Editing an antibody Fv against an Archaeoglobi TrmB family transcriptional regulator

Target, the TrmB family regulator: MMSIKQMAKTMDCKSFLQCFFGLNSEDVRVYEALSMGFERIEDISKFVGKKENSVYKSLQKLMISGLAYREKKVIEGGGYYFVYKPTPKSEIAREIENVLNELCEKVKSLMRDFLDSGPRLQGLRNLQ

Starting Fv, numbered sequentially along each chain: VH: EVQLVESGAEVKKPGSSVKVSCMASGGSIEDYAFSWVRQAPGQGLEWMGGIFLLFGLINYAQKFQGRVTITADASTSTVYMELSSLRSEDTAVYYCARLPELTPPPEGREESDVWGQGTTVTVSS VL: QSALTQPASLSGSPGQSITISCSGSSSYLRFGYGVSWYQQHPGKAPKLIIYDDDDRPSGVSDRLSGSKSGTTASLTISGLQAEDEADYYCSSFGPYLVTVFGGGTKLTVL

Co-folded model of the target and the binder:
């Protein structure tokens, strides 16, 4: 397992997104299909060469991770179906920044607790 | 048709814990996301956290982080919520909810949210 | 602070139509999994009246309708009746299991 310091030095764009969102290779292929404009499960399934059940699972993972969303389309004469779209990259970037900021604030809080705990840390505060 | 049946009302003392169960009849729980929501008297609805076993995902509202634990037992189709260090302001009705299928098949109908009947938890000294 | 914004109160006369708004971030209104609406009478549990933006559960009057455009969802009650006097909550399920609720709208029928 790489430390956060090691990951910050060596992570590239592709491995970061897969690691950050926990995606396997099938999930990435489904995301690529969405990015190319395939919106219907049937069409995504044909493009990636996987059964629709597998595509449904990857879409769920992408949606729960904030990388995809759905839109309801109303059919003339009644009924509806869903199309699936990639979340705009600006929205994904904002979500990544929000998560990173939350993590940073949690780490700062833990560091404050560490510095405030126990007599062995009193010396550091006293040097101020 | 799935029904969510919650455990019975509880009266608790401050500082104790409560564990509410939510049994899903008529299906497995692994493929659906579940949420816990509470409502204190005279207040609005408040999300506490959720679980989605298929993706190994558990998330808590920041307000309850450190005090709430959500677990599930797929063999009994039951989801649990445990709230520790109870205070009088934790007096509320606690609901579990099963969220609808995110990617229904084309022939499938989108199902509505399914809610349990609510569990009243009273915290009094 | 509610992640979805609703007016705190609205009023209308019997027979009128009234619309309750629910606005929030794209994460919940565009990129979430659909908007639900709940009606709650005093002393009773919330009742689901709209799900997936505009669908009604069995047994819910067709006087109640939902819609969504952009980052705003709306609940419209036509032919307002005394029984419609209640609290109304919008809700959305979004990424990472986060479920958000509006602060509620108290509807008074005058």
């Amino acid at each position: 397992m790489m430390s956060i310091k090691q990951m910050a030095k060596t992570m590239d764009c592709k491995s970061f997104l897969q690691c950050f969102f926990g995606l396997n290779s099938e999930d990435v292929r489904v995301y690529e299909a969405l990015s190319m404009g395939f919106e219907r499960i049937e069409d995504i399934s044909k493009f990636v060469g996987k059964k629709e059940n597998s595509v449904y699972k990857s879409l769920q993972k992408l949606m729960i991770s904030g990388l995809a969303y759905r839109e309801k389309k109303v059919i003339e004469g009644g009924g509806y179906y869903f199309v699936y779209k990639p979340t705009p990259k600006s929205e994904i970037a904002r979500e990544i920044e929000n998560v990173l900021n939350e993590l940073c604030e949690k780490v700062k809080s833990l560091m404050r607790d560490f510095l405030d705990s126990g007599p062995r840390l009193q010396g550091l505060r006293n040097l101020q | 048709e799935v029904q969510l049946v919650e455990s019975g009302a509880e009266v608790k003392k401050p500082g104790s814990s409560v564990k509410v169960s939510c049994m899903a009849s008529g299906g497995s729980i692994e493929d659906y996301a579940f949420s816990w929501v509470r409502q204190a008297p005279g207040q609005g609805l408040e999300w506490m956290g959720g679980i989605f076993l298929l993706f190994g995902l558990i998330n808590y509202a920041q307000k309850f982080q450190g005090r709430v634990t959500i677990t599930a037992d797929a063999s009994t189709s039951t989801v649990y919520m445990e709230l520790s260090s109870l205070r009088s302001e934790d007096t509320a009705v606690y609901y579990c909810a099963r969220l609808p299928e995110l990617t229904p098949p084309p022939e499938g109908r989108e199902e509505s949210d399914v809610w349990g009947q609510g569990t009243t938890v009273t915290v009094s000294s | 602070q509610s992640a979805l914004t609703q007016p705190a109160s609205l009023s209308g006369s019997p027979g009128q139509s009234i619309t309750i708004s629910c606005s929030g971030s794209s994460s919940y209104l565009r990129f979430g999994y659909g908007v639900s609406w709940y009606q709650q009478h005093p002393g009773k549990a919330p009742k689901l009246i709209i799900y997936d933006d505009d669908d009604r559960p069995s047994g819910v009057s067709d006087r109640l309708s939902g819609s969504k455009s952009g980052t705003t969802a709306s609940l419209t009650i036509s032919g307002l009746q005394a029984e419609d006097e209640a609290d109304y909550y919008c809700s959305s399920f979004g990424p990472y299991l986060v479920t958000v609720f509006g602060g509620g709208t108290k509807l008074t029928v005058l």

Every structure and binding outcome here is a computed prediction, not a measurement.

1. Q: Judge the mutant with VL phenylalanine 31 to leucine and VL tyrosine 96 to tryptophan: does predicted binding drop from the starting baseline? A: Yes, it drops. VL Phe31 lies against target Tyr69, Thr87, Pro88 and Glu91, whereas leucine reaches only Tyr69. VL Trp96 keeps a backbone hydrogen bond with target Ile64, meets Phe21 and trades a bond to Ser65 for one to Glu95. The shrunken contact at position 31 may be the cost, though neither edit is isolated.

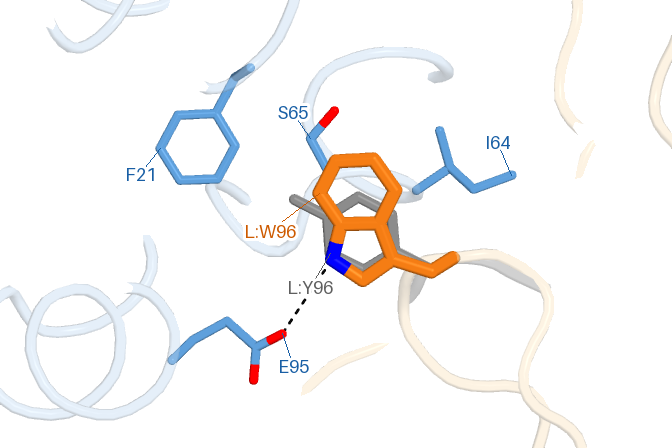
VL tyrosine 96 (gray) to tryptophan (orange), with target Phe21, Ile64, Ser65 and Glu95 (blue). The close-ups each come from a single predicted structure, whose polar contacts are dashed; some don't hold up in repeat predictions, and the text doesn't count them.

2. Q: Do VH phenylalanine 52 to tyrosine and VH leucine 102 to arginine enhance binding? A: No, they reduce predicted binding. In the baseline, VH Phe52 rests on target Ile64 and VH Leu102 on target Met63. The mutant cannot be placed reliably, but these greasy target residues plausibly disfavor more polar partners.

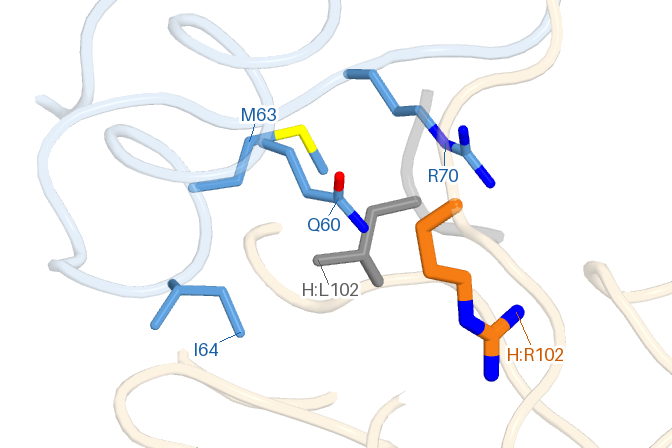
VH leucine 102 to arginine, with target Gln60, Met63, Ile64 and Arg70.

3. Q: With VH leucine 102 to arginine and VL arginine 30 to proline, is binding tighter or looser than the baseline's? A: Far looser, by prediction. VL Arg30 only grazes target Tyr69, and the mutant's contacts are too uncertain to read. Charge beside target Met63 is again a suspect, and proline may distort its loop.

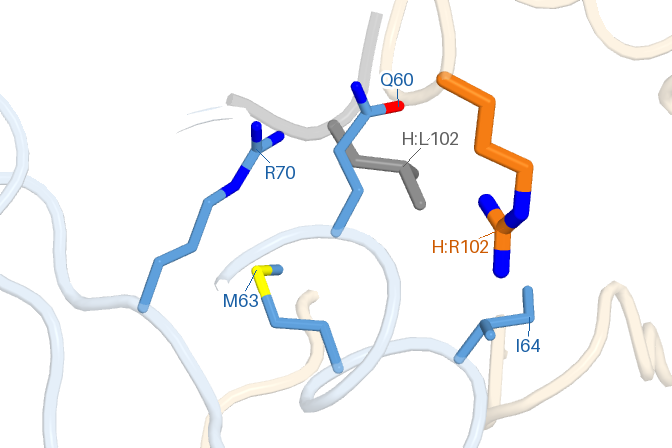
VH leucine 102 to arginine, overlaid on the baseline's pose, with target Gln60, Met63, Ile64 and Arg70.

4. Q: How do VH proline 106 to serine and VL leucine 97 to tyrosine alter the interaction? A: The modelled interaction is greatly diminished. VH Pro106 brushes target Glu42 and Tyr56, while VL Leu97 sits against target Ile64. No dependable arrangement emerges for the mutant, so a slackened loop or crowding at Ile64 remains conjecture.

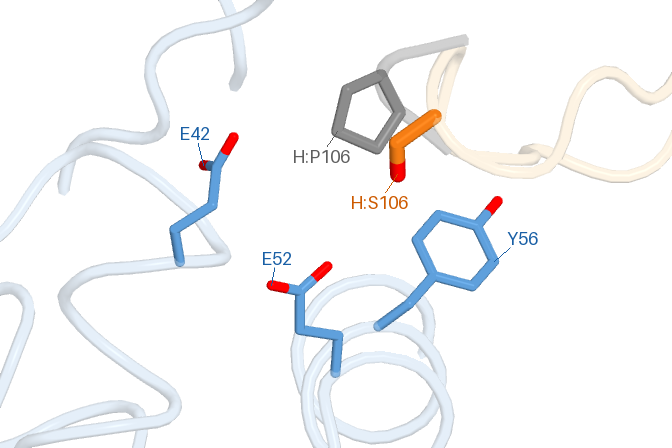
VH proline 106 to serine, with target Glu42, Glu52 and Tyr56.

5. Q: Judge VH phenylalanine 55 to leucine with VL phenylalanine 93 to proline: does binding drop? A: Yes, predicted binding drops steeply. The edits remove the VH ring covering target Gln60 and Lys61 and the VL ring touching target Ile64. Losing both surfaces could explain the result, although the mutant's position is unresolved.

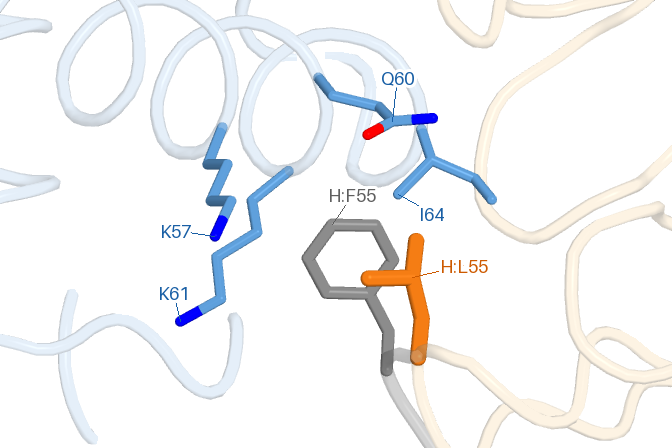
VH phenylalanine 55 to leucine, with target Lys57, Gln60, Lys61 and Ile64.

6. Q: Do VH leucine 54 to isoleucine and VH proline 105 to aspartate enhance binding? A: Yes, they enhance computed binding, and both enter the baseline. VH residue 54 still leans on target Lys57, and VH residue 105 still skims target Tyr56. Target Ile64 gains contact with VH Phe55 and loses it with VL Leu97. These small shifts do not clearly explain the gain.

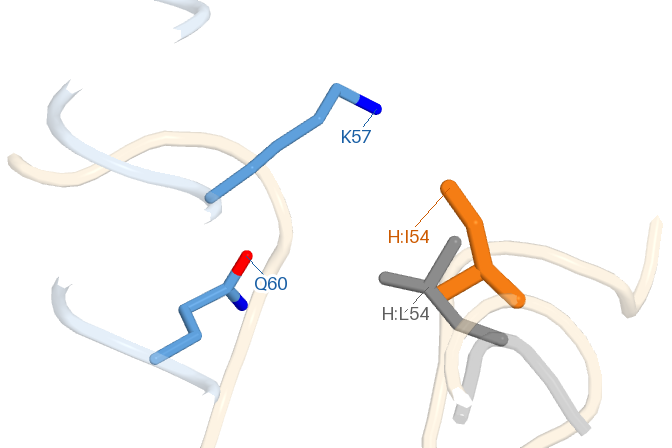
VH leucine 54 to isoleucine, with target Lys57 and Gln60.

7. Q: Does the mutant with VL arginine 30 to aspartate and VL aspartate 52 to glutamate bind more tightly or more loosely than the baseline? A: More loosely, the prediction says. VL residue 30 loses its faint touch on target Tyr69. VL Glu52 keeps the salt bridge to target Arg70 and reaches Phe82, but gives up a backbone hydrogen bond to Lys72. The longer acid may fit less well despite its matching charge.

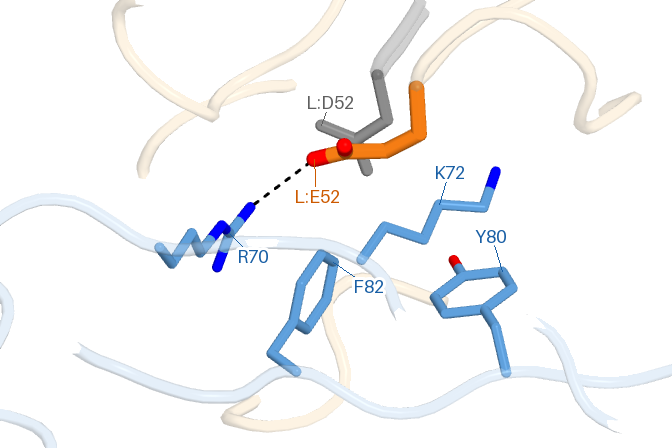
VL aspartate 52 to glutamate, with target Arg70, Lys72, Tyr80 and Phe82.

8. Q: What do VH phenylalanine 52 to leucine and VH arginine 109 to phenylalanine do to the interaction? A: They diminish its predicted strength. VH Leu52 scarcely reaches target Ile64, where the ring sits snugly. VH Phe109 stays against target Tyr80 and adds Phe82, but lacks arginine's hydrogen bond to Tyr80. Either loss could outweigh the new aromatic contact.

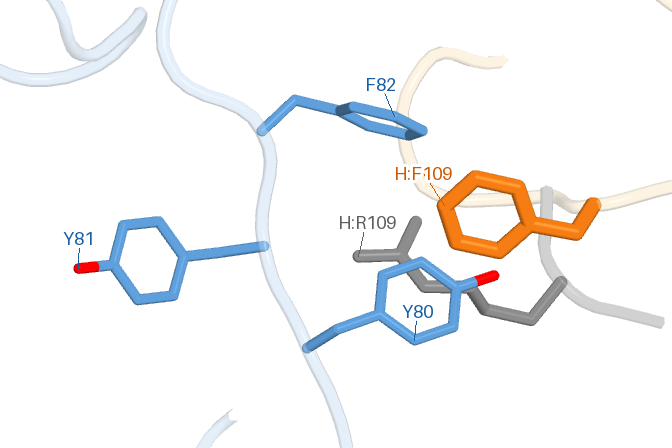
VH arginine 109 to phenylalanine, with target Tyr80, Tyr81 and Phe82.

9. Q: Judge VH glutamate 101 to glycine with VL phenylalanine 31 to tryptophan: does binding drop? A: No, predicted binding climbs, and this mutant becomes the baseline. VH Glu101 has no lasting contact, whereas glycine makes a backbone hydrogen bond to target Arg70. VL Trp31 retains target Tyr69, Pro88 and Glu91 as partners. Glycine may let the backbone settle closer, and the broader ring may also help.

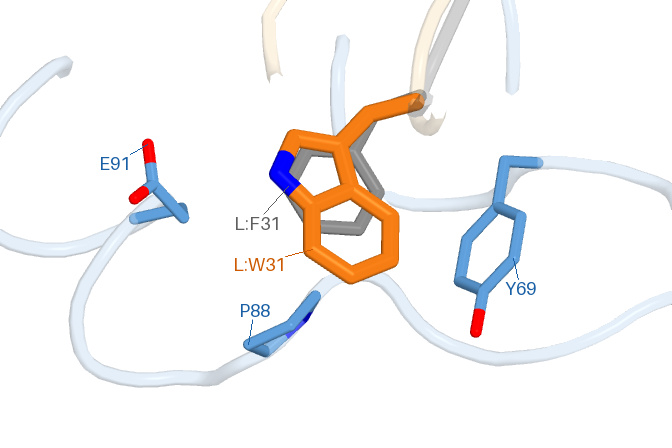
VL phenylalanine 31 to tryptophan, with target Tyr69, Pro88 and Glu91.

10. Q: Do VL tryptophan 31 to tyrosine and VL valine 35 to isoleucine enhance binding? A: No, expected binding is about the same, so the baseline stands. VL Tyr31 covers the same target residues, suggesting that this patch accepts various aromatic rings, and VL residue 35 makes no stable contact either way. Among nearby shifts, VL Ser27 gains a hydrogen bond to target Glu91 while VL Tyr96 loses one to target Ser65.

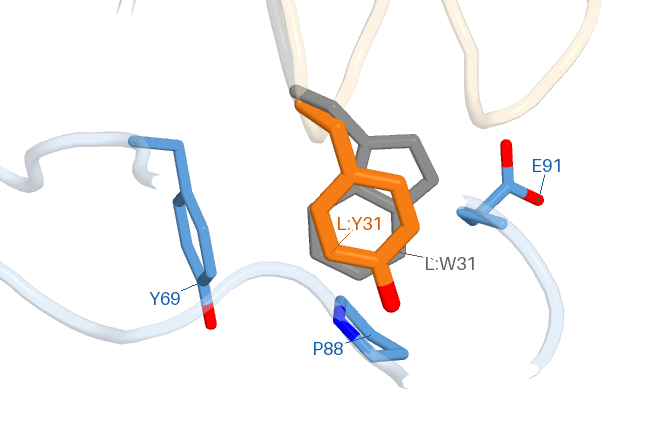
VL tryptophan 31 to tyrosine, with target Tyr69, Pro88 and Glu91.

11. Q: After VH leucine 57 to lysine and VL aspartate 52 to alanine, is binding tighter or looser? A: It is predicted to be much looser. VH Lys57 only brushes target Phe21 and Ile64, replacing leucine's nonpolar fit on Ile64. VL Ala52 forfeits the salt bridge to target Arg70 and the backbone bond to Lys72. Extra contacts from VH Leu102 and VL Tyr96 apparently cannot compensate.

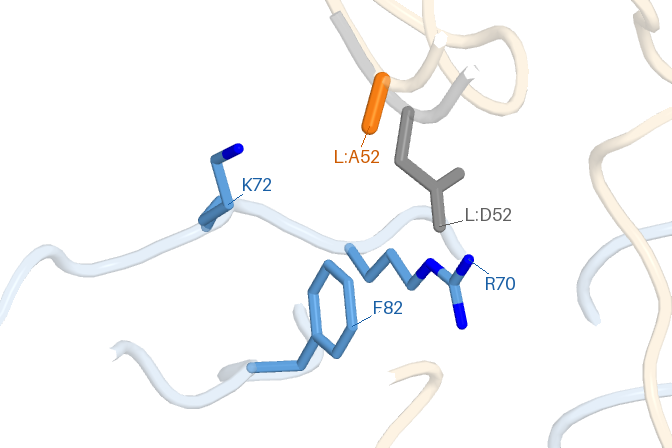
VL aspartate 52 to alanine, with target Arg70, Lys72 and Phe82.

12. Q: How does the interaction respond to VH glycine 101 to glutamate and VH proline 106 to methionine? A: Its computed strength falls sharply. Restoring VH Glu101 removes the backbone hydrogen bond to target Arg70. VH Met106 keeps proline's contacts with target Ile41 and Tyr56 and adds Glu52, and other contacts appear elsewhere. The lost bond, or proline's rigidity, may matter more than these additions.

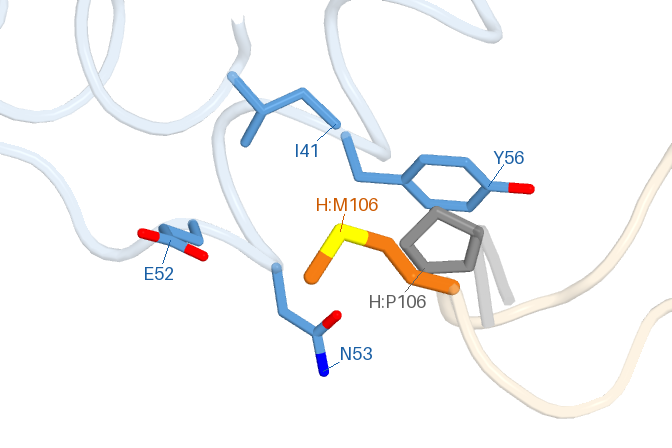
VH proline 106 to methionine, with target Ile41, Glu52, Asn53 and Tyr56.

13. Q: Judge VH glycine 101 to phenylalanine with VH threonine 103 to valine: does binding drop? A: Yes, modelled binding drops a long way. VH Val103 preserves the backbone bonds to target Tyr56 and Gln60, but VH Phe101 loses the bond to target Arg70 and merely grazes Ile64. VH Phe55 also comes off that isoleucine. Two unlike side chains at position 101 now lack the Arg70 bond, suggesting that it depends on glycine's small size or flexibility.

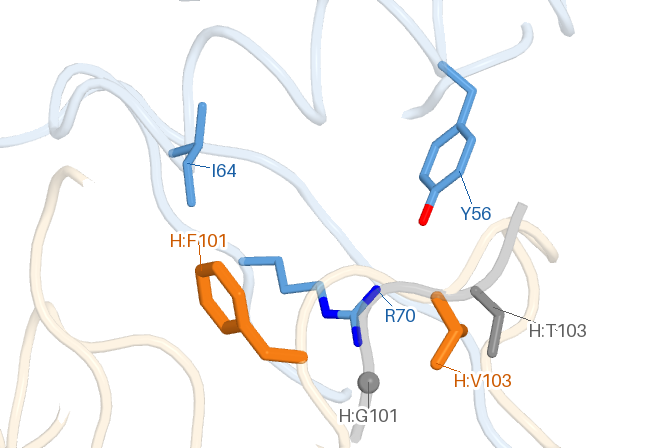
VH threonine 103 to valine and VH glycine 101 to phenylalanine, with target Tyr56, Ile64 and Arg70.

14. Q: Do VL tyrosine 33 to isoleucine and VL tyrosine 96 to asparagine enhance binding? A: Yes, predicted binding is enhanced, and both edits are kept. VL Ile33 stays on target Met63 but sheds tyrosine's hydrogen bonds to the Met63 and Ile64 backbone. VL Asn96 keeps the backbone bond with target Ile64 and exchanges its Ser65 contacts for a hydrogen bond to Glu95. VL Trp96 also bonds to Glu95 in mutant 1, so that bond guarantees nothing. New bonds from VH Leu102 to target Gln60 and VL Ser27 to target Glu91 may contribute.

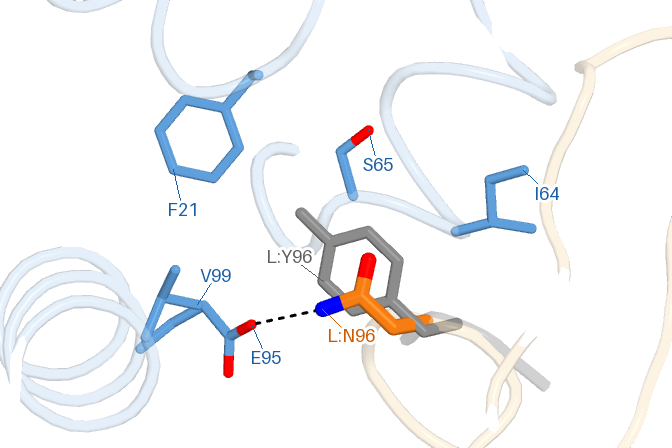
VL tyrosine 96 to asparagine, with target Phe21, Ile64, Ser65, Glu95 and Val99.

The best design is mutant 14, which also inherits the edits of mutants 6 and 9 and is predicted to bind far better than the start: VH: EVQLVESGAEVKKPGSSVKVSCMASGGSIEDYAFSWVRQAPGQGLEWMGGIFLIFGLINYAQKFQGRVTITADASTSTVYMELSSLRSEDTAVYYCARLPGLTPDPEGREESDVWGQGTTVTVSS VL: QSALTQPASLSGSPGQSITISCSGSSSYLRWGIGVSWYQQHPGKAPKLIIYDDDDRPSGVSDRLSGSKSGTTASLTISGLQAEDEADYYCSSFGPNLVTVFGGGTKLTVL

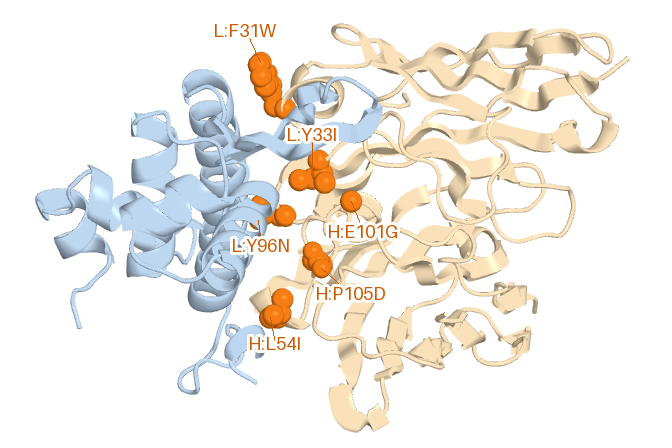
The final complex, with the target pale blue, the binder pale orange and side chains that differ from the start as orange spheres.

The predictions favor nonpolar cover for the target helix from Lys57 to Ile64, supplied by VH Phe52, Ile54, Phe55 and Leu102 and VL Ile33. They favor an aromatic ring at VL 31 against target Tyr69, Pro88 and Glu91, and the short acids VL Asp52, Asp54 and Asp55 at the basic patch of target Arg70 and Lys72. Backbone hydrogen bonds from VH Gly101, Leu102 and Thr103 reach target Arg70, Gln60 and Tyr56, with VH Pro106 resting alongside, while polar VL Asn96 links target Ile64 and Glu95.

Because the edits come in pairs, lessons about single positions are inferences. Within that limit, the predictions argue against positive charge at VH 57 or 102, side chains on VH 101, replacing VH Pro106 or VL Asp52, and removing the rings at VH 52, VH 55 or VL 31.